Engineer: The target is thiamine biosynthesis protein ThiS from Anaplasma ovis: MKDVIDIKINGEKREIPAGSSLQHAVKEYECSAPFAVTVNNVLVTKAQYSEYALRSGDVVDIVYPMQGG

The starting antibody Fv, with heavy (HC) and light (LC) chains each numbered sequentially, is: VH: QVQLPESGPRLVKPSETLSLTCSVSGESIDPVRLAWTWIRQHPGKGLEWIGNIDVLGWIFYSPSLKTRLTISIDTSKNQFYLRLNSATAADTAVYYCARIEQIEVPKGVPAFLMGVWGQGTTVTVSS VL: DIVMTQSPLSLPVTPGEPASISCRSSQSLLNKKGYSYLDWYLQKPGQSPQLLIYLVSNRLSGVPDRFSGSGSGTYFTLKISRVEAEDVGVYYCMQNFQSPYTFGQGTKVEIK

The predicted pose of the binder on its target:
């Protein structure tokens, strides 16, 4: 059983602890402007971040609106 | 090689609808961190942003055009579209489509790179 | 709308000499983390615009290092340290800090 999982966030490979939530993975990408998060091209609402358990091979995209920042 | 050819009528009569298609080749239009943009350039003048759309359903229009403007996307055809109703001579321009790619300089600071452009198509609005 | 004002509007240059183009915005382009949302484009004769520099000073891949950008807030500069014949065309600054995104009027660089 692995202690870490391999994911991508915005195209960049990351190793994170097994059992990590989406909330932990996106924390450093937060900004004052709104953003959206998809996992494997499926939108995940902010209310779901802490409950969303990531798995090895997950592809996370953090999308910022084009209104600047 | 990514290409964004624009197509549509070159001559539009006043009061009619200006309609253009951007056909994306060499990549899929559906990645969520890409946005698809229309820009125009009036004769002998500079560049004007028209609007952009993405597959998450975010659409942004230039306020000066938004009452006449519709931008739409069809991922199954790998195309996005411009409709500008009630055309006038002031709408005569070269129209470009372009791709915006979101990157991050540091994490949480996005940059929006409009780095891939179509070749442009001239539309003349004349009676 | 944020108005972008370029100077000069016409810039005749001798090959091998430096060139400098300024761009001023009517409002600050700084975000809360200190980044200014100012990009530079070149439109060569008969071509579509091409992105050169994003976020004031970051060269796009493939852009020669003779191009450099600087500035912050409301005043920005593009410099070409040694102009080459392929550098002729119209240079535009553009802000993407807030909608509507707006371009400067353009600076035409040509060989004299």
């Amino acid at each position: 059983m692995k202690d870490v999982i391999d994911i991508k966030i915005n195209g960049e490979k990351r190793e994170i602890p097994a059992g990590s939530s989406l909330q932990h993975a996106v924390k450093e990408y937060e900004c004052s402007a709104p953003f959206a998060v998809t996992v494997n091209n499926v939108l995940v609402t902010k209310a779901q971040y802490s409950e969303y358990a990531l798995r090895s091979g997950d592809v996370v995209d953090i999308v910022y609106p084009m209104q600047g920042g | 090689q990514v290409q964004l050819p624009e197509s549509g009528p070159r001559l539009v009569k006043p009061s009619e609808t200006l309609s253009l298609t951007c056909s994306v080749s060499g990549e899929s239009i559906d990645p969520v961190r890409l946005a698809w943009t229309w820009i125009r350039q009036h004769p002998g003048k500079g560049l004007e942003w028209i609007g952009n759309i993405d597959v998450l359903g975010w659409i942004f229009y230039s306020p000066s055009l938004k009452t006449r403007l519709t931008i739409s996307i069809d991922t199954s055809k790998n195309q996005f579209y411009l409709r500008l109703n009630s055309a006038t001579a002031a709408d005569t321009a070269v129209y470009y489509c372009a791709r915006i790619e979101q990157i991050e300089v540091p994490k949480g600071v996005p940059a929006f790179l409009m780095g891939v452009w179509g070749q442009g198509t001239t539309v003349t609005v004349s009676s | 709308d944020i108005v972008m004002t370029q100077s000069p509007l016409s810039l005749p240059v001798t090959p091998g000499e430096p060139a400098s183009i300024s761009c001023r915005s009517s409002q600050s382009l700084l975000n809360k983390k200190g980044y200014s949302y100012l990009d530079w484009y070149l439109q060569k004769p008969g071509q579509s615009p091409q992105l050169l520099i994003y976020l004031v000073s970051n060269r796009l891949s493939g852009v020669p290092d003779r191009f450099s950008g600087s500035g912050s807030g409301t005043y920005f500069t593009l410099k070409i340290s040694r102009v080459e014949a392929e550098d002729v065309g119209v240079y535009y600054c553009m802000q993407n800090f807030q909608s509507p995104y707006t371009f400067g009027q353009g600076t035409k660089v040509e060989i004299k």

Analyst: All structures and effects on binding here are computed predictions, not measurements.

Engineer: Does HC E104D/K107P favour predicted binding or disfavour it?

Analyst: It favours it, and becomes the running best. HC Asp104 keeps the hydrogen bond to target Asn10 and trades one with Tyr64 for Tyr29. HC Pro107 still rests against target Tyr29, shedding both lysine's salt bridge to Glu28 and its possible repulsion from Arg14. Either mutation could be responsible.

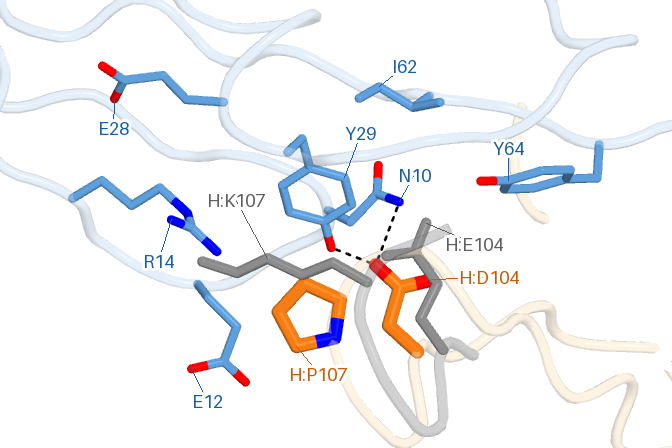
HC E104D/K107P near target Asn10, Glu28 and Tyr29, with old side chains gray, new ones orange and target residues blue. Dashes in these pictures mark polar contacts in a single prediction; some don't hold up in repeat predictions, and the text doesn't count them.

Engineer: Is HC Q102W with LC S99L predicted to be favourable or unfavourable?

Analyst: Strongly unfavourable. HC Gln102 hydrogen-bonds to the target backbone at Ile62 and Tyr64, while LC Ser99 only grazes the target's tail. The mutant cannot be placed reliably, so disruption by the bulky tryptophan is only a guess.

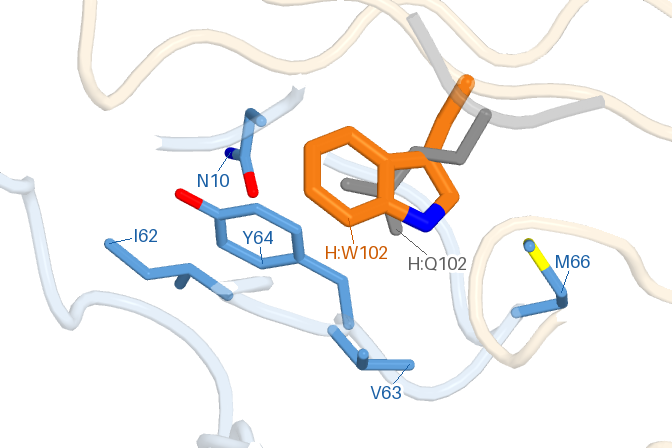
HC Q102W near target Ile62, Val63 and Tyr64.

Engineer: Sort HC P31K/P106K/P107K by prediction: stronger binder, weaker binder or no change.

Analyst: No change, so the running best stays. HC positions 31 and 106 make no lasting contact before or after. HC Lys107 touches target Tyr29 as proline does, but approaches the like-charged Arg14. A new backbone bond from HC Gly108 to target Tyr29 may compensate.

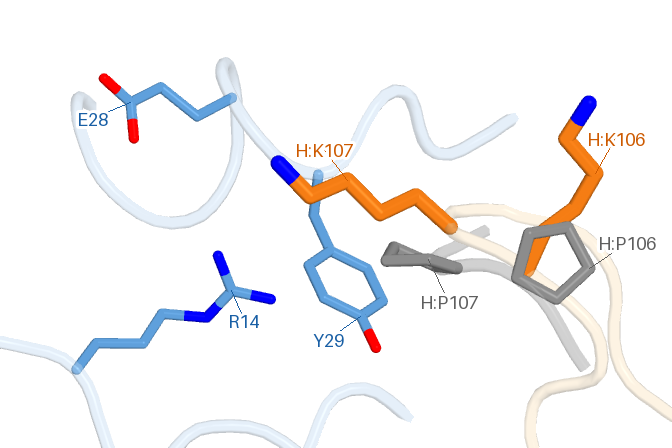
HC P106K/P107K near target Arg14, Glu28 and Tyr29.

Engineer: Is modelled binding lower or higher after HC R33H/W58F/D104I?

Analyst: Much lower, with no dependable structure. The mutations remove HC Arg33, which pairs with target Asp61; HC Trp58, which covers target Ala36 and Val63 through Pro65; and HC Asp104, which bonds to target Asn10 and Tyr29. Any of these losses could matter.

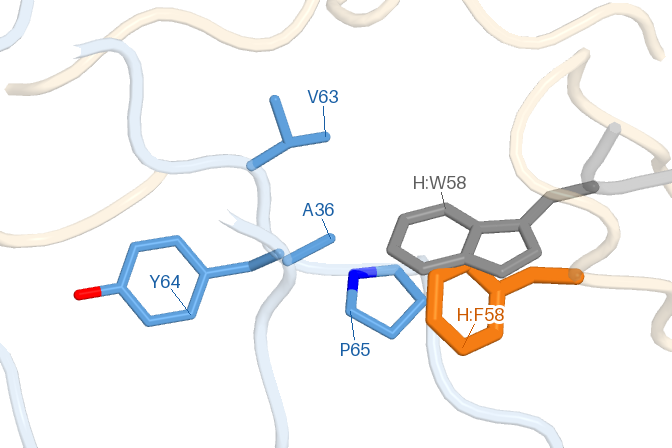
HC W58F near target Ala36, Val63, Tyr64 and Pro65.

Engineer: Does HC A35G/D54T with LC Y101W help or hinder predicted binding?

Analyst: It helps, and all three carry forward. HC Thr54 meets target Met66 and HC Gly35 brushes it, where neither predecessor holds a contact. LC Trp101 loses tyrosine's bonds to the target backbone at Met66 and Gln67. Replacing a charge beside the nonpolar methionine may outweigh that, though no mutation is isolated.

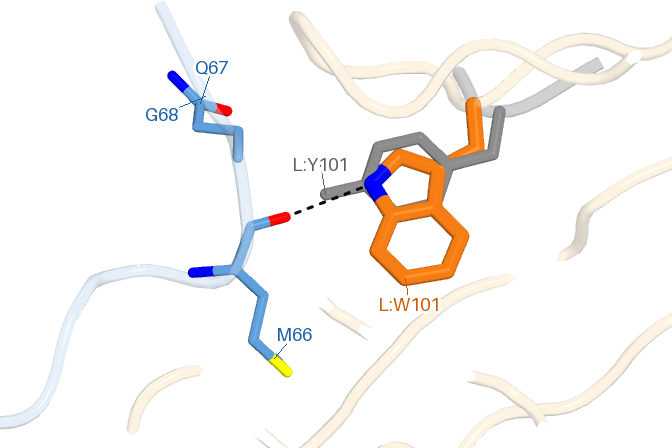
LC Y101W near target Met66, Gln67 and Gly68.

Engineer: State whether HC G35N/L56F with LC Y37R is computed to be favourable or unfavourable.

Analyst: Unfavourable. LC Arg37 gains a bond to the target's Gly69 backbone, and HC Phe56 keeps leucine's contact with target Val63. HC Asn35 now presses against target Met66, while HC Thr54 and Phe60 lose it, perhaps through crowding.

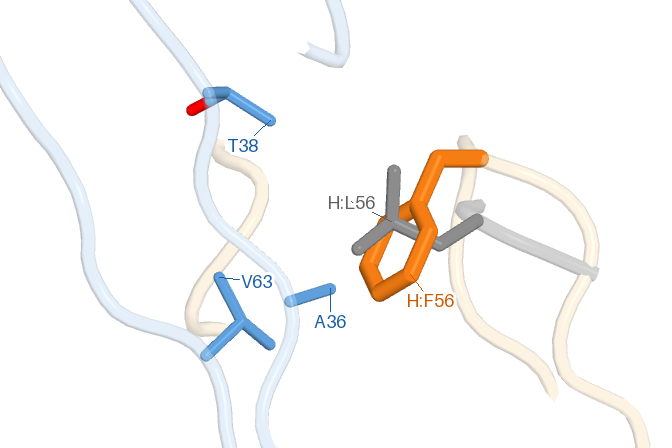
HC L56F near target Ala36, Thr38 and Val63.

Engineer: For HC D104Y/P107K with LC F97Q, is the prediction stronger, weaker or unchanged?

Analyst: Far weaker. HC Tyr104 reaches the target's Ile62 backbone but forfeits aspartate's bonds to Asn10 and Tyr29. HC Lys107 leaves target Tyr29, and LC Gln97 keeps only the backbone bond to target Gly69. HC Arg33 and Leu56 also lose packing, suggesting a wider disturbance.

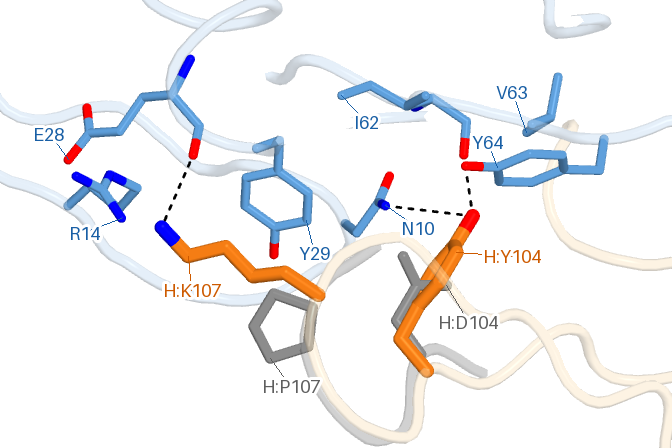
HC D104Y/P107K near target Asn10, Tyr29 and Ile62.

Engineer: Is expected binding lower or higher after HC D30S/P106E with LC S99T?

Analyst: Higher, making this the running best. Where serine only skims target Gln67, LC Thr99 lies against it and forms a backbone-to-backbone bond. HC Asp104 loses its bond to target Tyr29. Threonine may steady the target's tail, but the HC mutations could contribute despite having no stable contacts.

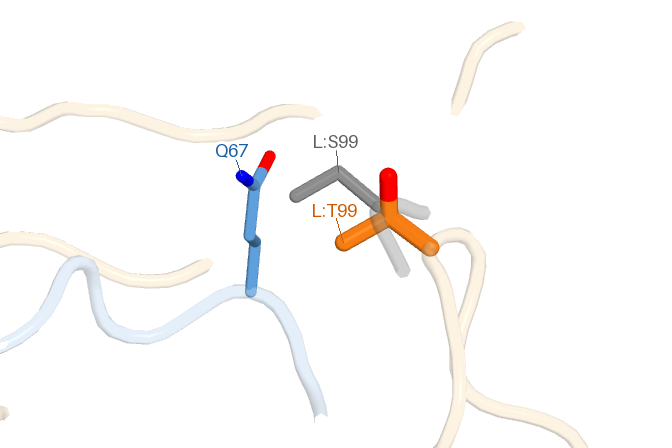
LC S99T beside target Gln67.

Engineer: Do the predictions favour or disfavour HC F60A/Q102H with LC F97Q?

Analyst: They disfavour it. HC Ala60 gives up most of the ring's contact along target Pro65 to Gln67. HC His102 touches more of the target but drops the Ile62 backbone bond. LC Gln97 loses packing against target Gly69, and HC Arg33 loses its salt bridge, so several causes are plausible.

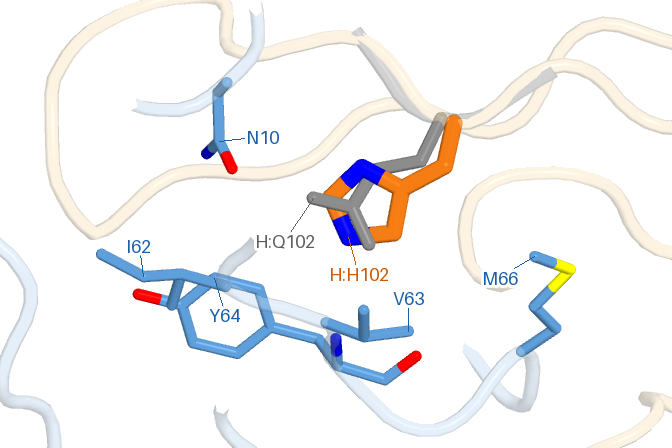
HC Q102H near target Ile62, Tyr64 and Met66.

Engineer: Is HC Q102I/V109H with LC Y37N modelled as favourable or unfavourable?

Analyst: Very unfavourable. HC Ile102 touches target Met66, but its nonpolar side chain cannot replace glutamine's hydrogen bonds. HC His109 loses a faint contact with target Ser32, and LC Asn37 loses tyrosine's contact with target Gly69. Every mutant replacing HC Gln102 fares worse, suggesting that its amide matters.

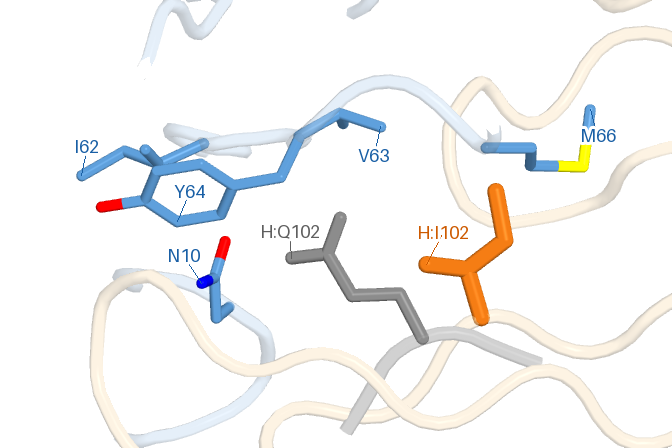
HC Q102I near target Ile62, Tyr64 and Met66.

Engineer: Which predicted bin takes HC P107K with LC F97Q/T99S: stronger, weaker or no change?

Analyst: Weaker. HC Lys107 loses proline's contact with target Glu28 and sits near Arg14. LC Ser99 retains threonine's contacts, whereas LC Gln97 again stops nestling against target Gly69. Since lysine is tolerated in an earlier mutant, the missing ring is a reasonable suspect.

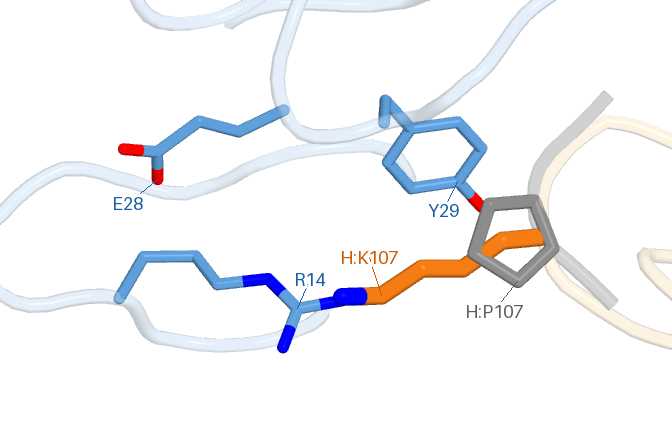
HC P107K near target Arg14, Glu28 and Tyr29.

Engineer: Does computed binding fall or rise after HC W58Y/G108N with LC F97L?

Analyst: It falls. HC Tyr58 retains only target Pro65 from tryptophan's broad footprint, and LC Leu97 loses packing against target Gly69. HC Asn108 adds hydrogen bonds to the target's Glu30 backbone and to Tyr64, apparently too little to repay the lost aromatic surface.

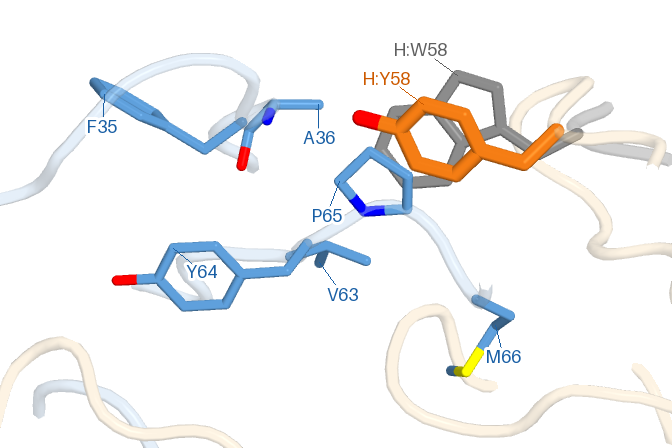
HC W58Y near target Ala36, Val63, Tyr64 and Pro65.

Engineer: Does HC F60Y with LC Q98D favour or disfavour predicted binding?

Analyst: Neither, it seems, so it is not kept. HC Tyr60 loses target Pro65 but still lies along Met66 and Gln67, so either ring may serve. LC position 98 stays marginal to the interface.

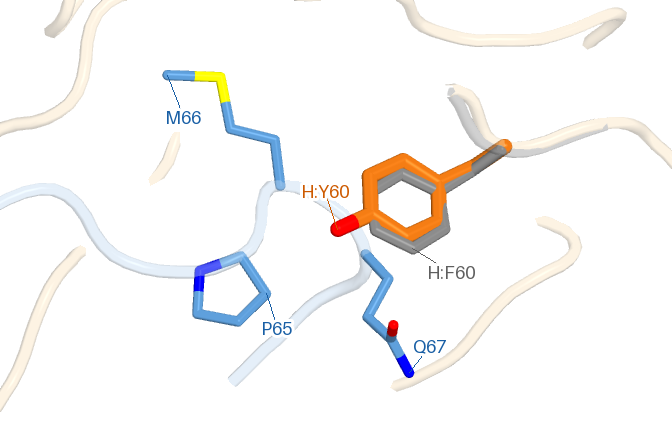
HC F60Y near target Pro65, Met66 and Gln67.

Engineer: State whether HC G35A/P107K with LC W101Y is expected to be favourable or unfavourable.

Analyst: Neither; it looks neutral, and the running best stands. HC Ala35 contacts target Met66 more fully, and LC Tyr101 bonds to that residue's backbone instead of Gln67's. HC Asn52, Thr54 and Phe60 lose contacts there. HC Lys107 leaves target Glu28, while HC Asp104 regains target Tyr29. These exchanges may cancel.

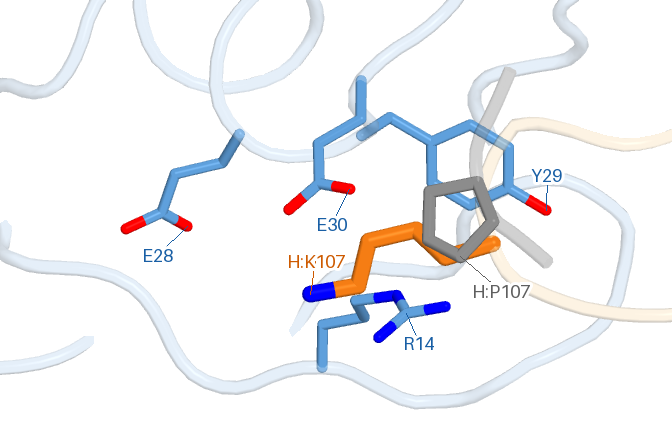
HC P107K near target Arg14, Glu28, Tyr29 and Glu30.

Engineer: Is HC R33W with LC F97L predicted to bind more strongly, more weakly or the same?

Analyst: More weakly. HC Trp33 still touches target Asp61 but lacks arginine's salt bridge to it and hydrogen bonds to Asn10. LC Leu97 again keeps only the backbone bond to target Gly69. Both losses may count.

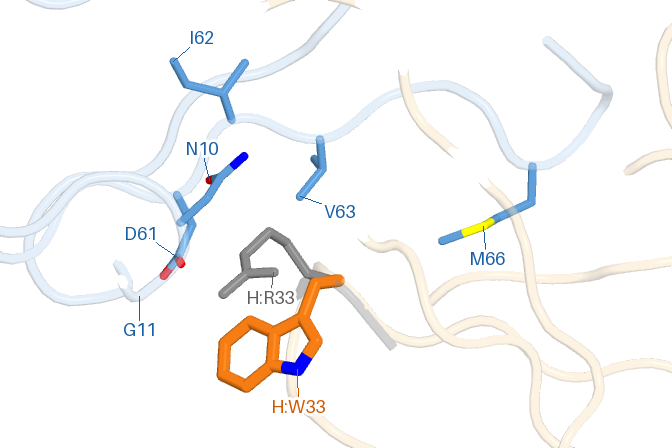
HC R33W near target Asn10 and Asp61.

Engineer: Is modelled binding lower or higher after HC F60Y with LC N96D?

Analyst: Essentially the same, leaving the running best in place. HC Tyr60 again keeps target Met66 and Gln67. LC Asp96 preserves the bond to target Gly69, probably because it runs between backbones.

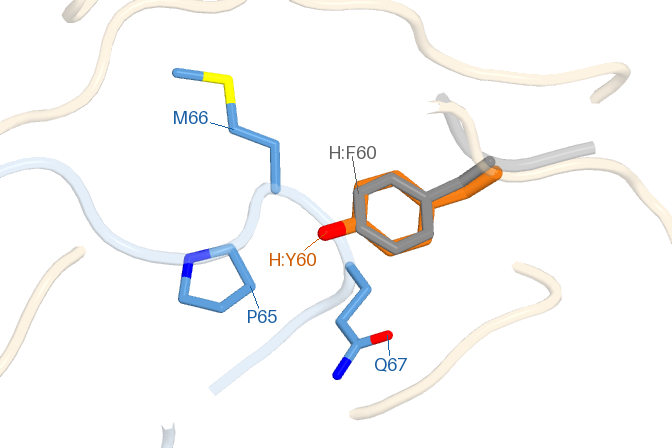
HC F60Y beside target Pro65, Met66 and Gln67.

Engineer: Which design is best overall?

Analyst: The one carrying HC D30S/A35G/D54T/E104D/P106E/K107P and LC S99T/Y101W. It has a confidently modelled interface and is predicted to bind far better than the start: VH: QVQLPESGPRLVKPSETLSLTCSVSGESISPVRLGWTWIRQHPGKGLEWIGNITVLGWIFYSPSLKTRLTISIDTSKNQFYLRLNSATAADTAVYYCARIEQIDVEPGVPAFLMGVWGQGTTVTVSS VL: DIVMTQSPLSLPVTPGEPASISCRSSQSLLNKKGYSYLDWYLQKPGQSPQLLIYLVSNRLSGVPDRFSGSGSGTYFTLKISRVEAEDVGVYYCMQNFQTPWTFGQGTKVEIK

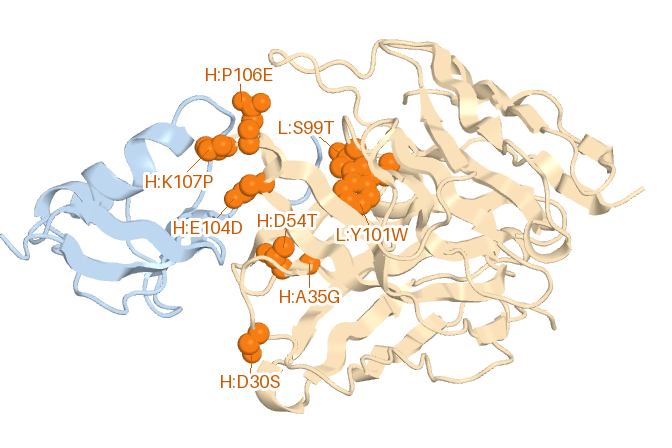
The final complex, with the target pale blue, the binder pale orange and mutated side chains as orange spheres.

Engineer: What does this target want from a binder?

Analyst: Because mutations come in groups, the preferences at single positions are inferred. The predictions favour well-matched polar side chains: HC Arg33 for target Asp61 and Asn10, HC Gln102 for the target backbone at Ile62 and Tyr64, and a short HC Asp104 for target Asn10.

They also favour aromatic cover, with HC Trp58 over the target patch around Val63, phenylalanine or tyrosine at HC 60, and LC Phe97 against target Gly69. Small, uncharged threonines at HC 54 and LC 99 appear to suit target Met66 and Gln67, respectively.

They argue against large or nonpolar replacements at HC 33, 102 and 104, against shrinking or removing those rings, and against crowding target Met66. Extra hydrogen bonds at the edge do not appear to make up for such losses.